Antibody Fv variants against LeuO

Target, the HTH-type transcriptional regulator LeuO from Pseudomonadota: MKSLQTLDLNLLKAFSVLMDERNVSKAAERLAITQPAMSGVLTRLRDSFDDPLFVQVQRGVVPTNQALELAPQVKKC

Starting Fv, with each chain numbered sequentially: VH: QVQLVQSGAEVKKPGASVKVSCKASGYTFTDGSINWVRQAPGQGLEWMGEIIPYYGTAYYDEKFQGRVTMTRDTSISTAYMELSRLRSDDTAVYYCARATDWDDDGFAYWGQGTTVTVSS VL: DIQMTQSPSFLSASVGDRVTITCRASQSISSELAWYQQKPEKAPKRLIYKASTLESGVPSRFSGSGSGTEFTLTISSLQPEDFATYYCQQLGSYSLTFGQGTKLEIK

In silico complex, binder last:
């Protein structure tokens, strides 16, 4: 398991954008990357925190409890 | 290798309930929702609702509100759909389905279907 | 609810023909539309999502286009394995609705 201090800042930026957008396609657009690239970023985030962080629903994604707890900490960075 | 494997066919009388299971494999069950869709003989597809396995919360189409209950058991990666007060026009094939991942439009993976027959 | 109207309901065509199926939404759904193929006694198979993105493993003779309220599925050169029933599905609202289907028959 990794701490916030050892994570790639690009992963943390993507996490914060996804918390704002709650939609993978819109987050990818805002980050100027493709949706497959955004999916790869999500996979790495999940591996880093050993948690889904976001779960898929038909109208986008909803954050997990861990993602909700992390969001204020990531914003302070 | 995502697979959704459903329980077997059911024959029920009007007024009874049916509970269909959908066992998921090949992915982390709590990563995304499971949707339920039915198809009456010779008819089109009808979305019934979704269950979010991470939270255990479900959202139902208005048409089924009050008669359908969607649940899951995360320990065995299985979703359930129970339809109560069955009528003959509930005779259909019932499917579970899910998207690939990440707010995809529609359902990339489908179970094999469960035939439910309601007859007197 | 957003209503989806598919046309035609039935279509008869020969191998090699170009086939077009249309779905019209009662309200704009942007590009939140998927297309499915269903063969008898089988589960539907997703062909296209986001109106125009081809599913991995689906032959390139299938394509989708449209946005807003009008959408098309095109099969550029019909093959014997393509006869099936085709459905569109809107995902622009909470209640996900399907078109009534288009049955494609081979002459």
């Amino acid at each position: 398991m990794k701490s916030l201090q050892t994570l790639d800042l690009n992963l943390l930026k993507a996490f914060s954008v996804l918390m704002d957008e709650r939609n993978v396609s819109k987050a990818a657009e805002r980050l100027a990357i493709t949706q497959p690239a955004m999916s790869g970023v999500l996979t790495r985030l999940r591996d880093s925190f050993d948690d889904p962080l976001f779960v898929q629903v038909q109208r986008g994604v909803v954050p997990t409890n861990q993602a909700l707890e992390l969001a204020p900490q990531v914003k302070k960075c | 290798q995502v697979q959704l494997v459903q329980s077997g066919a059911e024959v029920k009388k009007p007024g009874a309930s049916v509970k269909v299971s959908c066992k998921a494999s090949g992915y982390t069950f709590t990563d995304g929702s499971i949707n339920w869709v039915r198809q009456a003989p010779g008819q089109g597809l009808e979305w019934m609702g979704e269950i979010i396995p991470y939270y255990g919360t479900a959202y139902y189409d208005e048409k089924f509100q009050g008669r359908v209950t969607m649940t899951r058991d995360t320990s065995i990666s299985t979703a359930y759909m129970e339809l109560s007060r069955l009528r003959s026009d509930d005779t259909a094939v019932y499917y579970c389905a899910r998207a690939t991942d990440w707010d995809d439009d529609g359902f990339a993976y489908w179970g094999q279907g469960t035939t439910v027959t309601v007859s007197s | 609810d957003i209503q989806m109207t598919q046309s035609p309901s039935f279509l008869s065509a020969s191998v090699g023909d170009r086939v077009t199926i249309t779905c019209r939404a009662s309200q704009s759904i942007s590009s939140e539309l998927a297309w499915y193929q269903q063969k008898p006694e089988k589960a539907p198979k997703r062909l296209i999502y986001k109106a125009s993105t081809l599913e991995s493993g689906v032959p390139s003779r299938f394509s989708g286009s449209g946005s807003g309220t009008e959408f098309t599925l095109t099969i550029s050169s019909l093959q014997p394995e393509d006869f099936a029933t085709y459905y569109c599905q809107q995902l622009g609202s909470y209640s996900l609705t399907f078109g009534q289907g288009t049955k494609l028959e081979i002459k």

All structures and outcomes here are computed predictions, and none has been checked by experiment.

1. What does heavy D103→I do in CDR-H3, where the aspartate hydrogen-bonds to target N23 and the backbone of target S25? Result: The variant scores level with the parent sequence, which is kept. Isoleucine only grazes target Q35, while light Y94 gains a backbone hydrogen bond to target Q58. The aspartate's bonds appear dispensable here.

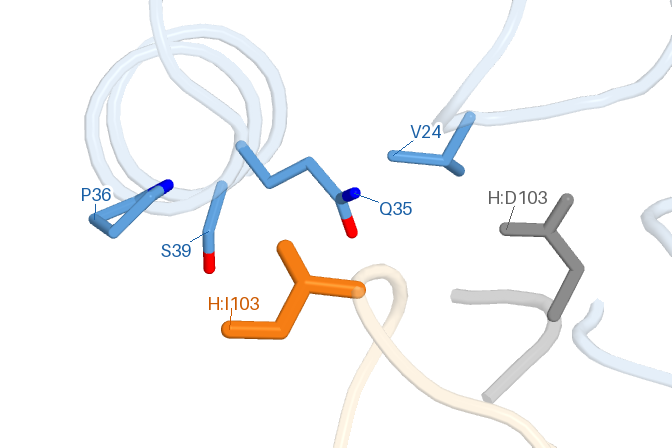
Heavy D103→I near target V24, Q35 and S39, with the old side chain gray, the new one orange and target residues blue. In every panel, a dashed line is a polar contact in that particular model; the text follows the consensus of the predictions, so the two can differ.

2. Heavy N35 in CDR-H1 brushes target Q58, and heavy Y54 in CDR-H2 rests against target V55 and T64. How does heavy N35→P + Y54→F fare? Result: It scores below the parent sequence and cannot be placed reliably. Proline may distort the backbone, or the tyrosine hydroxyl may matter.

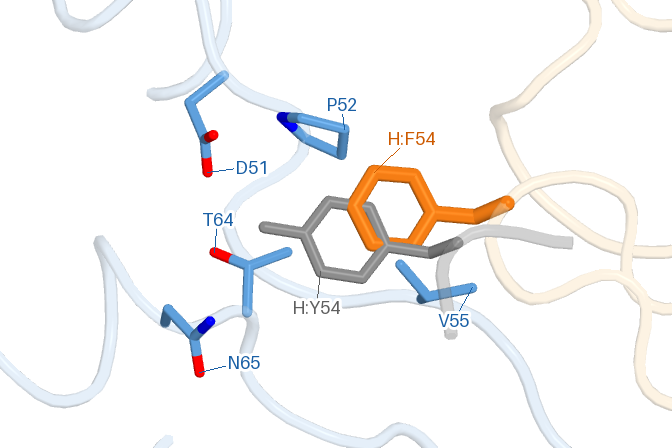
Heavy Y54→F with target P52, V55 and T64.

3. What follows from heavy T100→D + light L91→N, when the CDR-H3 threonine has no stable target contact and the CDR-L3 leucine just reaches target Q58? Result: The pair is more likely to bind, by the model, and is carried forward. Light N91 makes a backbone hydrogen bond to target R59, while heavy D100 has no steady partner. Heavy W102 adds packing against target V55 and Q56, and heavy D31 loses its packing against target R46. Either change may help seat the loops.

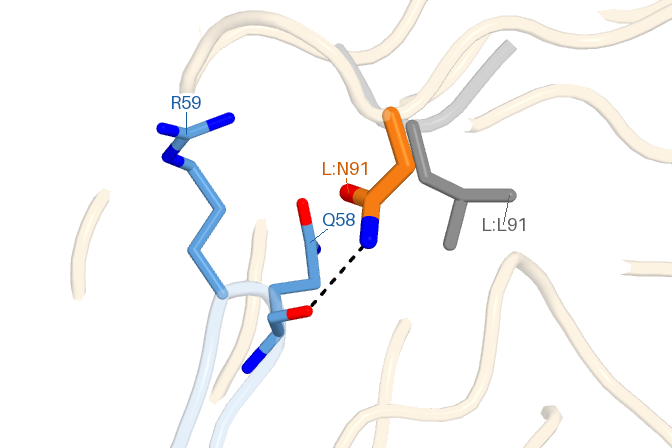
Light L91→N beside target Q58 and R59.

4. In CDR-H2, heavy I52 lies against target V57, while heavy Y55 contacts target V62 and hydrogen-bonds to the target P63 backbone. What about heavy I52→M + Y55→S? Result: It scores far below the parent sequence, with no dependable pose. Flexible methionine and small serine probably cover these valines poorly.

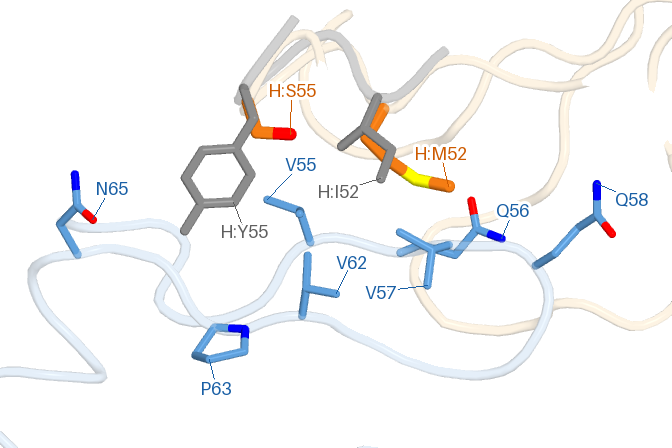
Heavy I52→M + Y55→S near target V57, V62 and P63.

5. Heavy D31 in CDR-H1 forms a salt bridge with target R46 and a backbone bond with target Q56, and the light G92 backbone in CDR-L3 bonds to target R59. How does heavy D31→E + light G92→Y compare? Result: It scores about the same and is not adopted. Those bonds persist, plausibly because charge and backbone are preserved. Glutamate adds packing against target R46 and P52, amid gains and losses elsewhere.

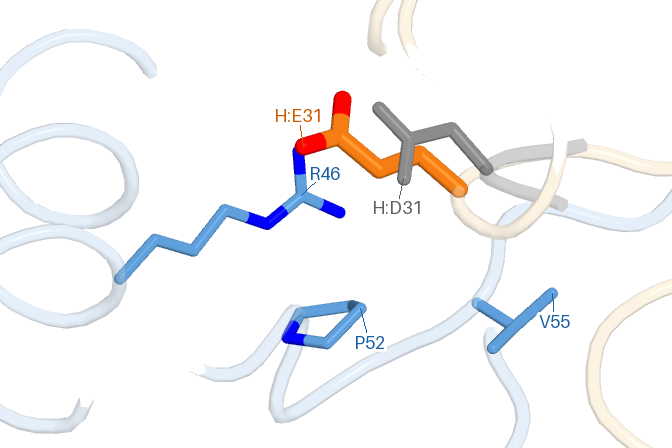
Heavy D31→E with target R46, P52 and V55.

6. Heavy W102 in CDR-H3 nestles among target V24, L42, R46, F54, V55, Q56 and V61, while light K50 in CDR-L2 now has no steady contact. What does heavy W102→T + light K50→N do? Result: Binding is far less likely, by the model. Threonine packs only against target Q35, and asparagine skims target S25 and Q35. Emptying a largely hydrophobic pocket is the likely cost, though the changes are not separated.

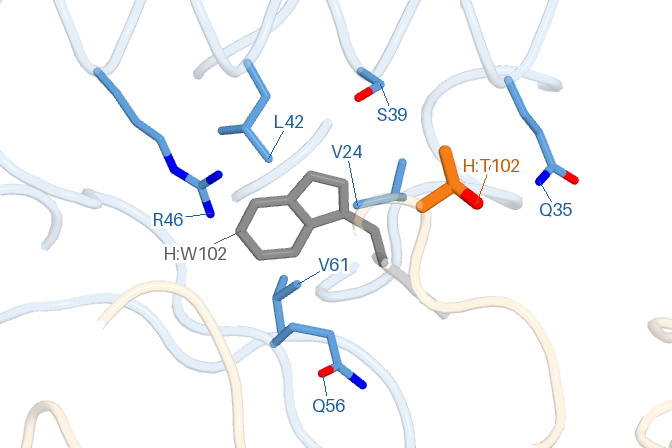
Heavy W102→T amid target V24, Q35, L42 and R46.

7. Light Y94 in CDR-L3 lightly touches target Q58 and R59. What happens when light Y94→F removes its hydroxyl? Result: The variant falls below the parent sequence. Phenylalanine makes a backbone bond to target Q58, but heavy D103 loses contacts with target V24 and S25. The local contacts do not explain the drop.

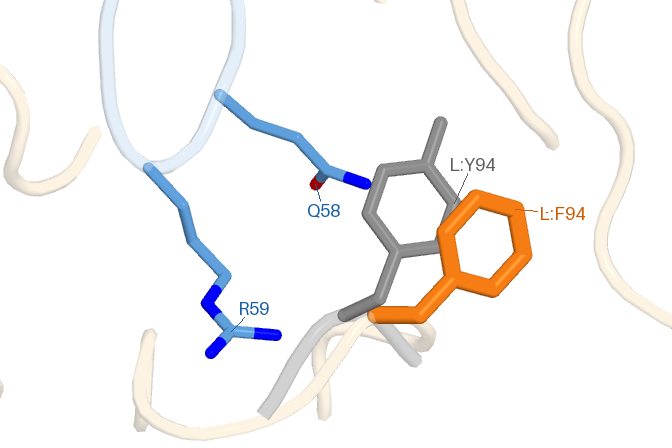
Light Y94→F beside target Q58 and R59.

8. How does heavy Y54→L + D104→Y fare, replacing the ring against target V55 and T64 and a CDR-H3 aspartate with no consistent partner? Result: It scores far below the parent sequence, and its placement is uncertain. Leucine may cover the patch less well than a flat ring, or the new tyrosine may crowd CDR-H3.

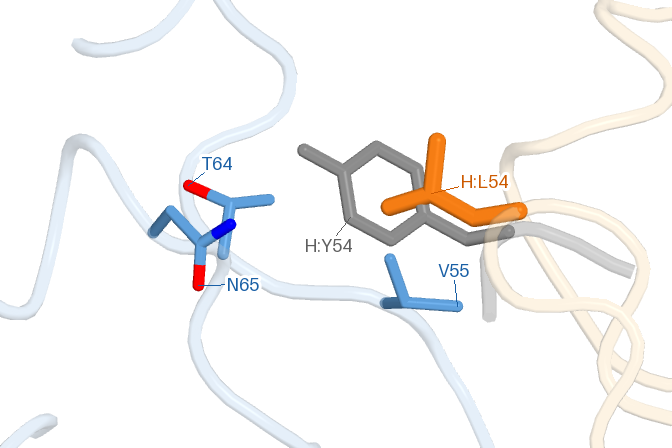
Heavy Y54→L with target V55, T64 and N65.

9. What does heavy G32→I do in CDR-H1, where glycine scarcely reaches target Q56? Result: It scores above the parent sequence and replaces it. Isoleucine lies against target Q56, which gains hydrogen bonds from the backbones of heavy D100, W102 and D103, although CDR-H3 gives up some other contacts. The added side chain probably fills a gap and steadies the glutamine.

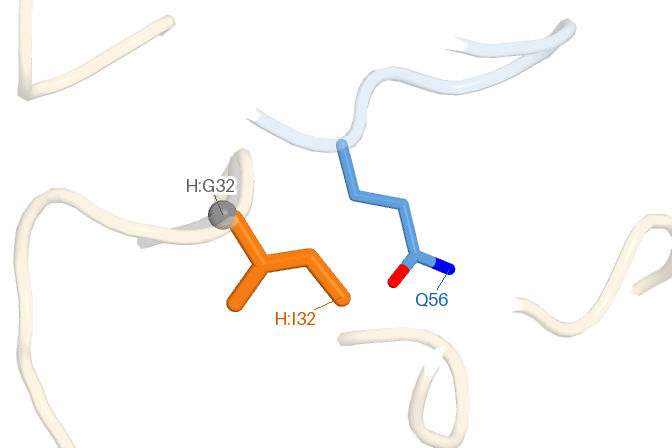
Heavy G32→I next to target Q56.

10. With heavy D31 salt-bridged to target R46 and heavy N35 grazing target Q58, what comes of heavy D31→Y + N35→Y? Result: The score is essentially unchanged, and the parent sequence stays. Heavy Y31 leans on target R46 and P52, while heavy Y35 contacts target Q58 and bonds to its backbone. These gains may offset the lost salt bridge and a lost bond from light N91 to target Q58.

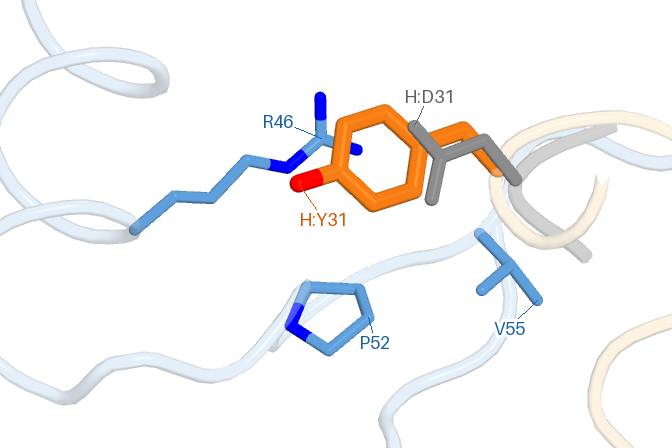
Heavy D31→Y near target R46, P52 and V55.

11. Heavy E50 in CDR-H2 lies against target Q58 and bonds to its backbone, while the heavy D103 backbone bonds to target Q56. What about heavy E50→H + D103→H? Result: The pair is far less likely to bind, by the model. Heavy H50 bonds to the target Q58 side chain instead, and heavy H103 adds contact with target Q35. Since heavy position 103 tolerates isoleucine in trial 1, losing the glutamate is the likelier cause, though unproven.

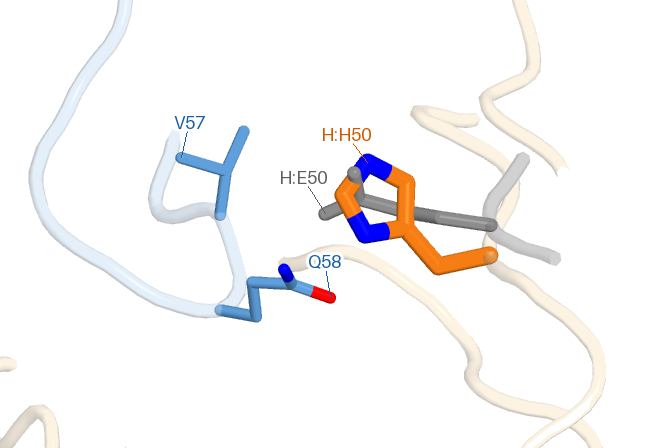
Heavy E50→H with target V57 and Q58.

12. Heavy W102 occupies the pocket around target V24 and L42, and heavy D104 now hydrogen-bonds to target S25. How does heavy W102→T + D104→L compare? Result: It lands far below the parent sequence, without a trustworthy pose. Threonine presumably cannot fill the pocket, and leucine's side chain cannot hydrogen-bond.

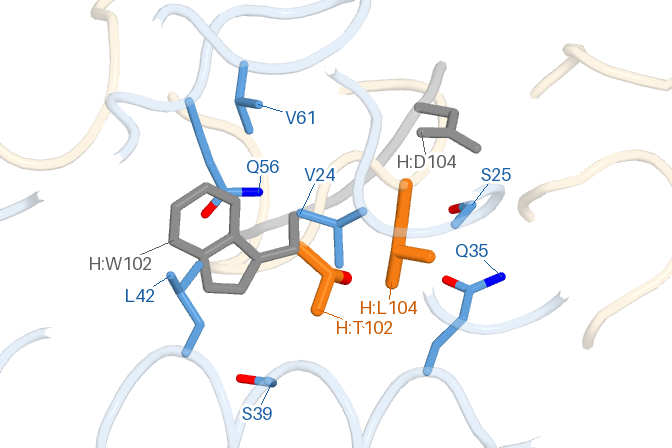
Heavy W102→T + D104→L among target V24, S25, Q35 and L42.

13. What does heavy D31→Y + D104→L do, replacing the aspartates that engage target R46 and S25? Result: Binding is less likely, by the model. Tyrosine again meets target R46 and P52, while leucine merely brushes target Q35. Comparison with trial 10 points toward the lost bond to target S25, although heavy Y35 may have compensated there.

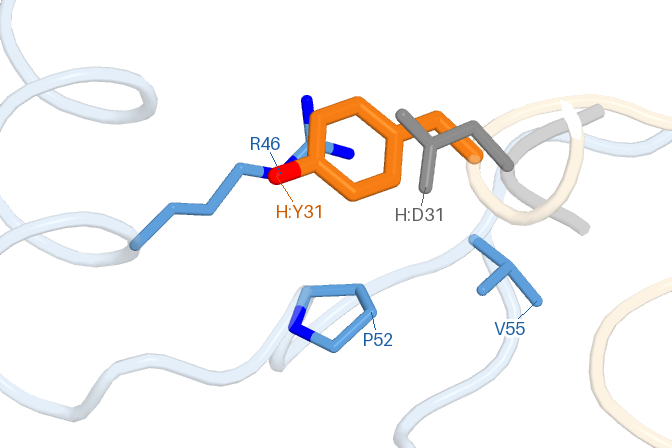
Heavy D31→Y beside target R46, P52 and V55.

14. Heavy S33 in CDR-H1 pairs backbones with target Q56 and sits against target V57. What is the effect of heavy S33→Q? Result: This change alone scores far below the parent sequence and leaves the pose unresolved. Glutamine is probably too large where the backbones approach so closely.

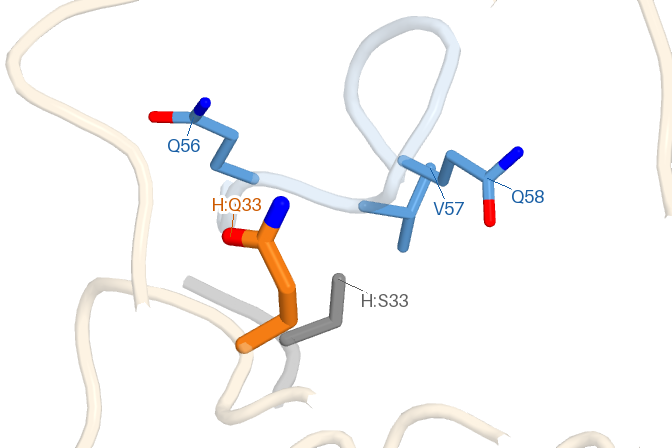
Heavy S33→Q with target Q56, V57 and Q58.

15. Heavy E50 bonds to the target Q58 backbone, and heavy A99 in CDR-H3 skims target Q56. How does heavy E50→R + A99→L fare? Result: It is far less likely to bind, by the model, and no reliable arrangement emerges. Arginine cannot accept a hydrogen bond as glutamate does, and either larger residue may crowd the interface.

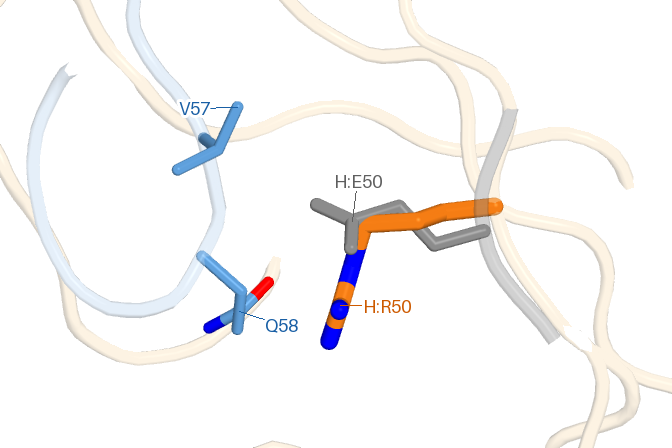
Heavy E50→R near target V57 and Q58.

16. What follows from heavy Y55→F + light S93→R, when the tyrosine engages target V62 and P63 and the CDR-L3 serine grazes target R59? Result: It scores on a par with the parent sequence, which is retained. Phenylalanine keeps the target V62 contact without the bond to target P63, and arginine stays peripheral. The ring seems to matter more than its hydroxyl.

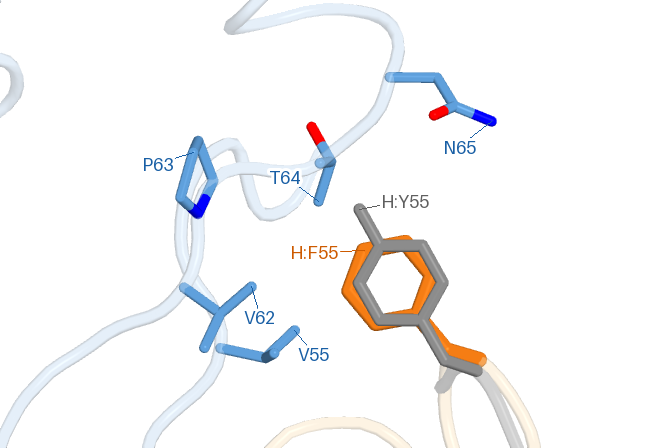
Heavy Y55→F with target V62 and P63.

17. Heavy D31 pairs with the charge of target R46, and heavy W102 reaches target V24, L42 and V61. What does heavy D31→N + W102→V do? Result: The pair scores below the parent sequence. Asparagine touches target R46 without a salt bridge, and valine contacts only target Q35 and S39. An underfilled pocket is again a plausible cause.

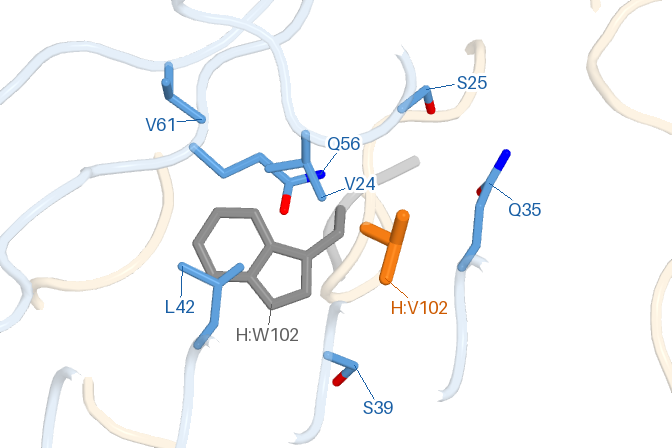
Heavy W102→V amid target V24, Q35, S39 and L42.

18. Heavy F107 in CDR-H3 has no lasting target contact, and light E32 in CDR-L1 forms a salt bridge with target R59. How does heavy F107→M + light E32→D compare? Result: It scores above the parent sequence and is adopted. Methionine just reaches target Q58, heavy N35 now packs against that glutamine, and the shorter aspartate loses the salt bridge. A closer fit around target Q58 may explain the gain, but neither change is tested alone.

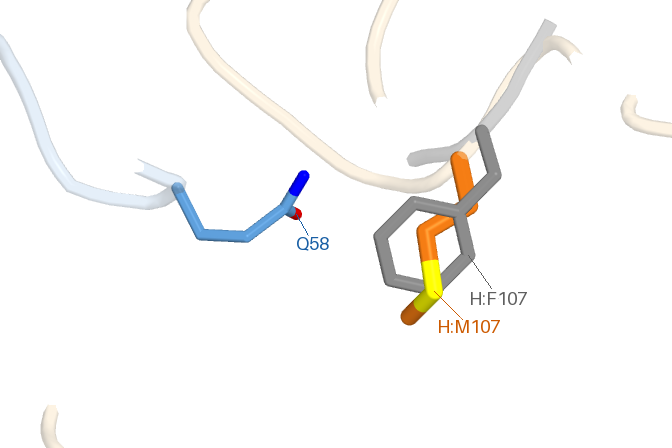
Heavy F107→M next to target Q58.

The best design combines heavy G32→I + T100→D + F107→M with light E32→D + L91→N and is far more likely to bind than the start, by the model. Its sequence is: VH: QVQLVQSGAEVKKPGASVKVSCKASGYTFTDISINWVRQAPGQGLEWMGEIIPYYGTAYYDEKFQGRVTMTRDTSISTAYMELSRLRSDDTAVYYCARADDWDDDGMAYWGQGTTVTVSS VL: DIQMTQSPSFLSASVGDRVTITCRASQSISSDLAWYQQKPEKAPKRLIYKASTLESGVPSRFSGSGSGTEFTLTISSLQPEDFATYYCQQNGSYSLTFGQGTKLEIK

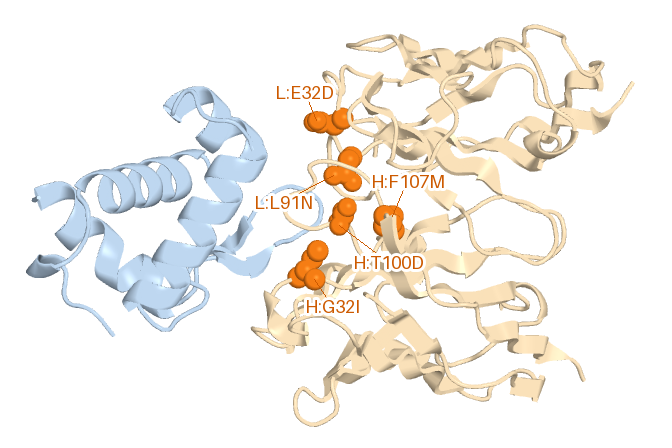
The final complex, with the target pale blue, the binder pale orange and side chains that differ from the start as orange spheres.

What does LeuO want from a binder? The predictions favor a close fit along target Q56 to R59, held largely by backbone hydrogen bonds. That means a small residue at heavy 33, hydrophobic isoleucines at heavy 32 and 52, and glutamate at heavy 50, with the backbones of light N91 and G92 meeting target R59. They also favor tryptophan at heavy 102 for the pocket around target V24 and L42, tyrosine at heavy 54, an aromatic ring at heavy 55, and aspartate at heavy 104 for target S25.

Heavy 31 appears more permissive. The predictions argue against glutamine at heavy 33 and phenylalanine at light 94. On the weaker evidence of paired changes, they also disfavor shrinking heavy 102, removing the CDR-H2 rings, and replacing the acids at heavy 50 and 104.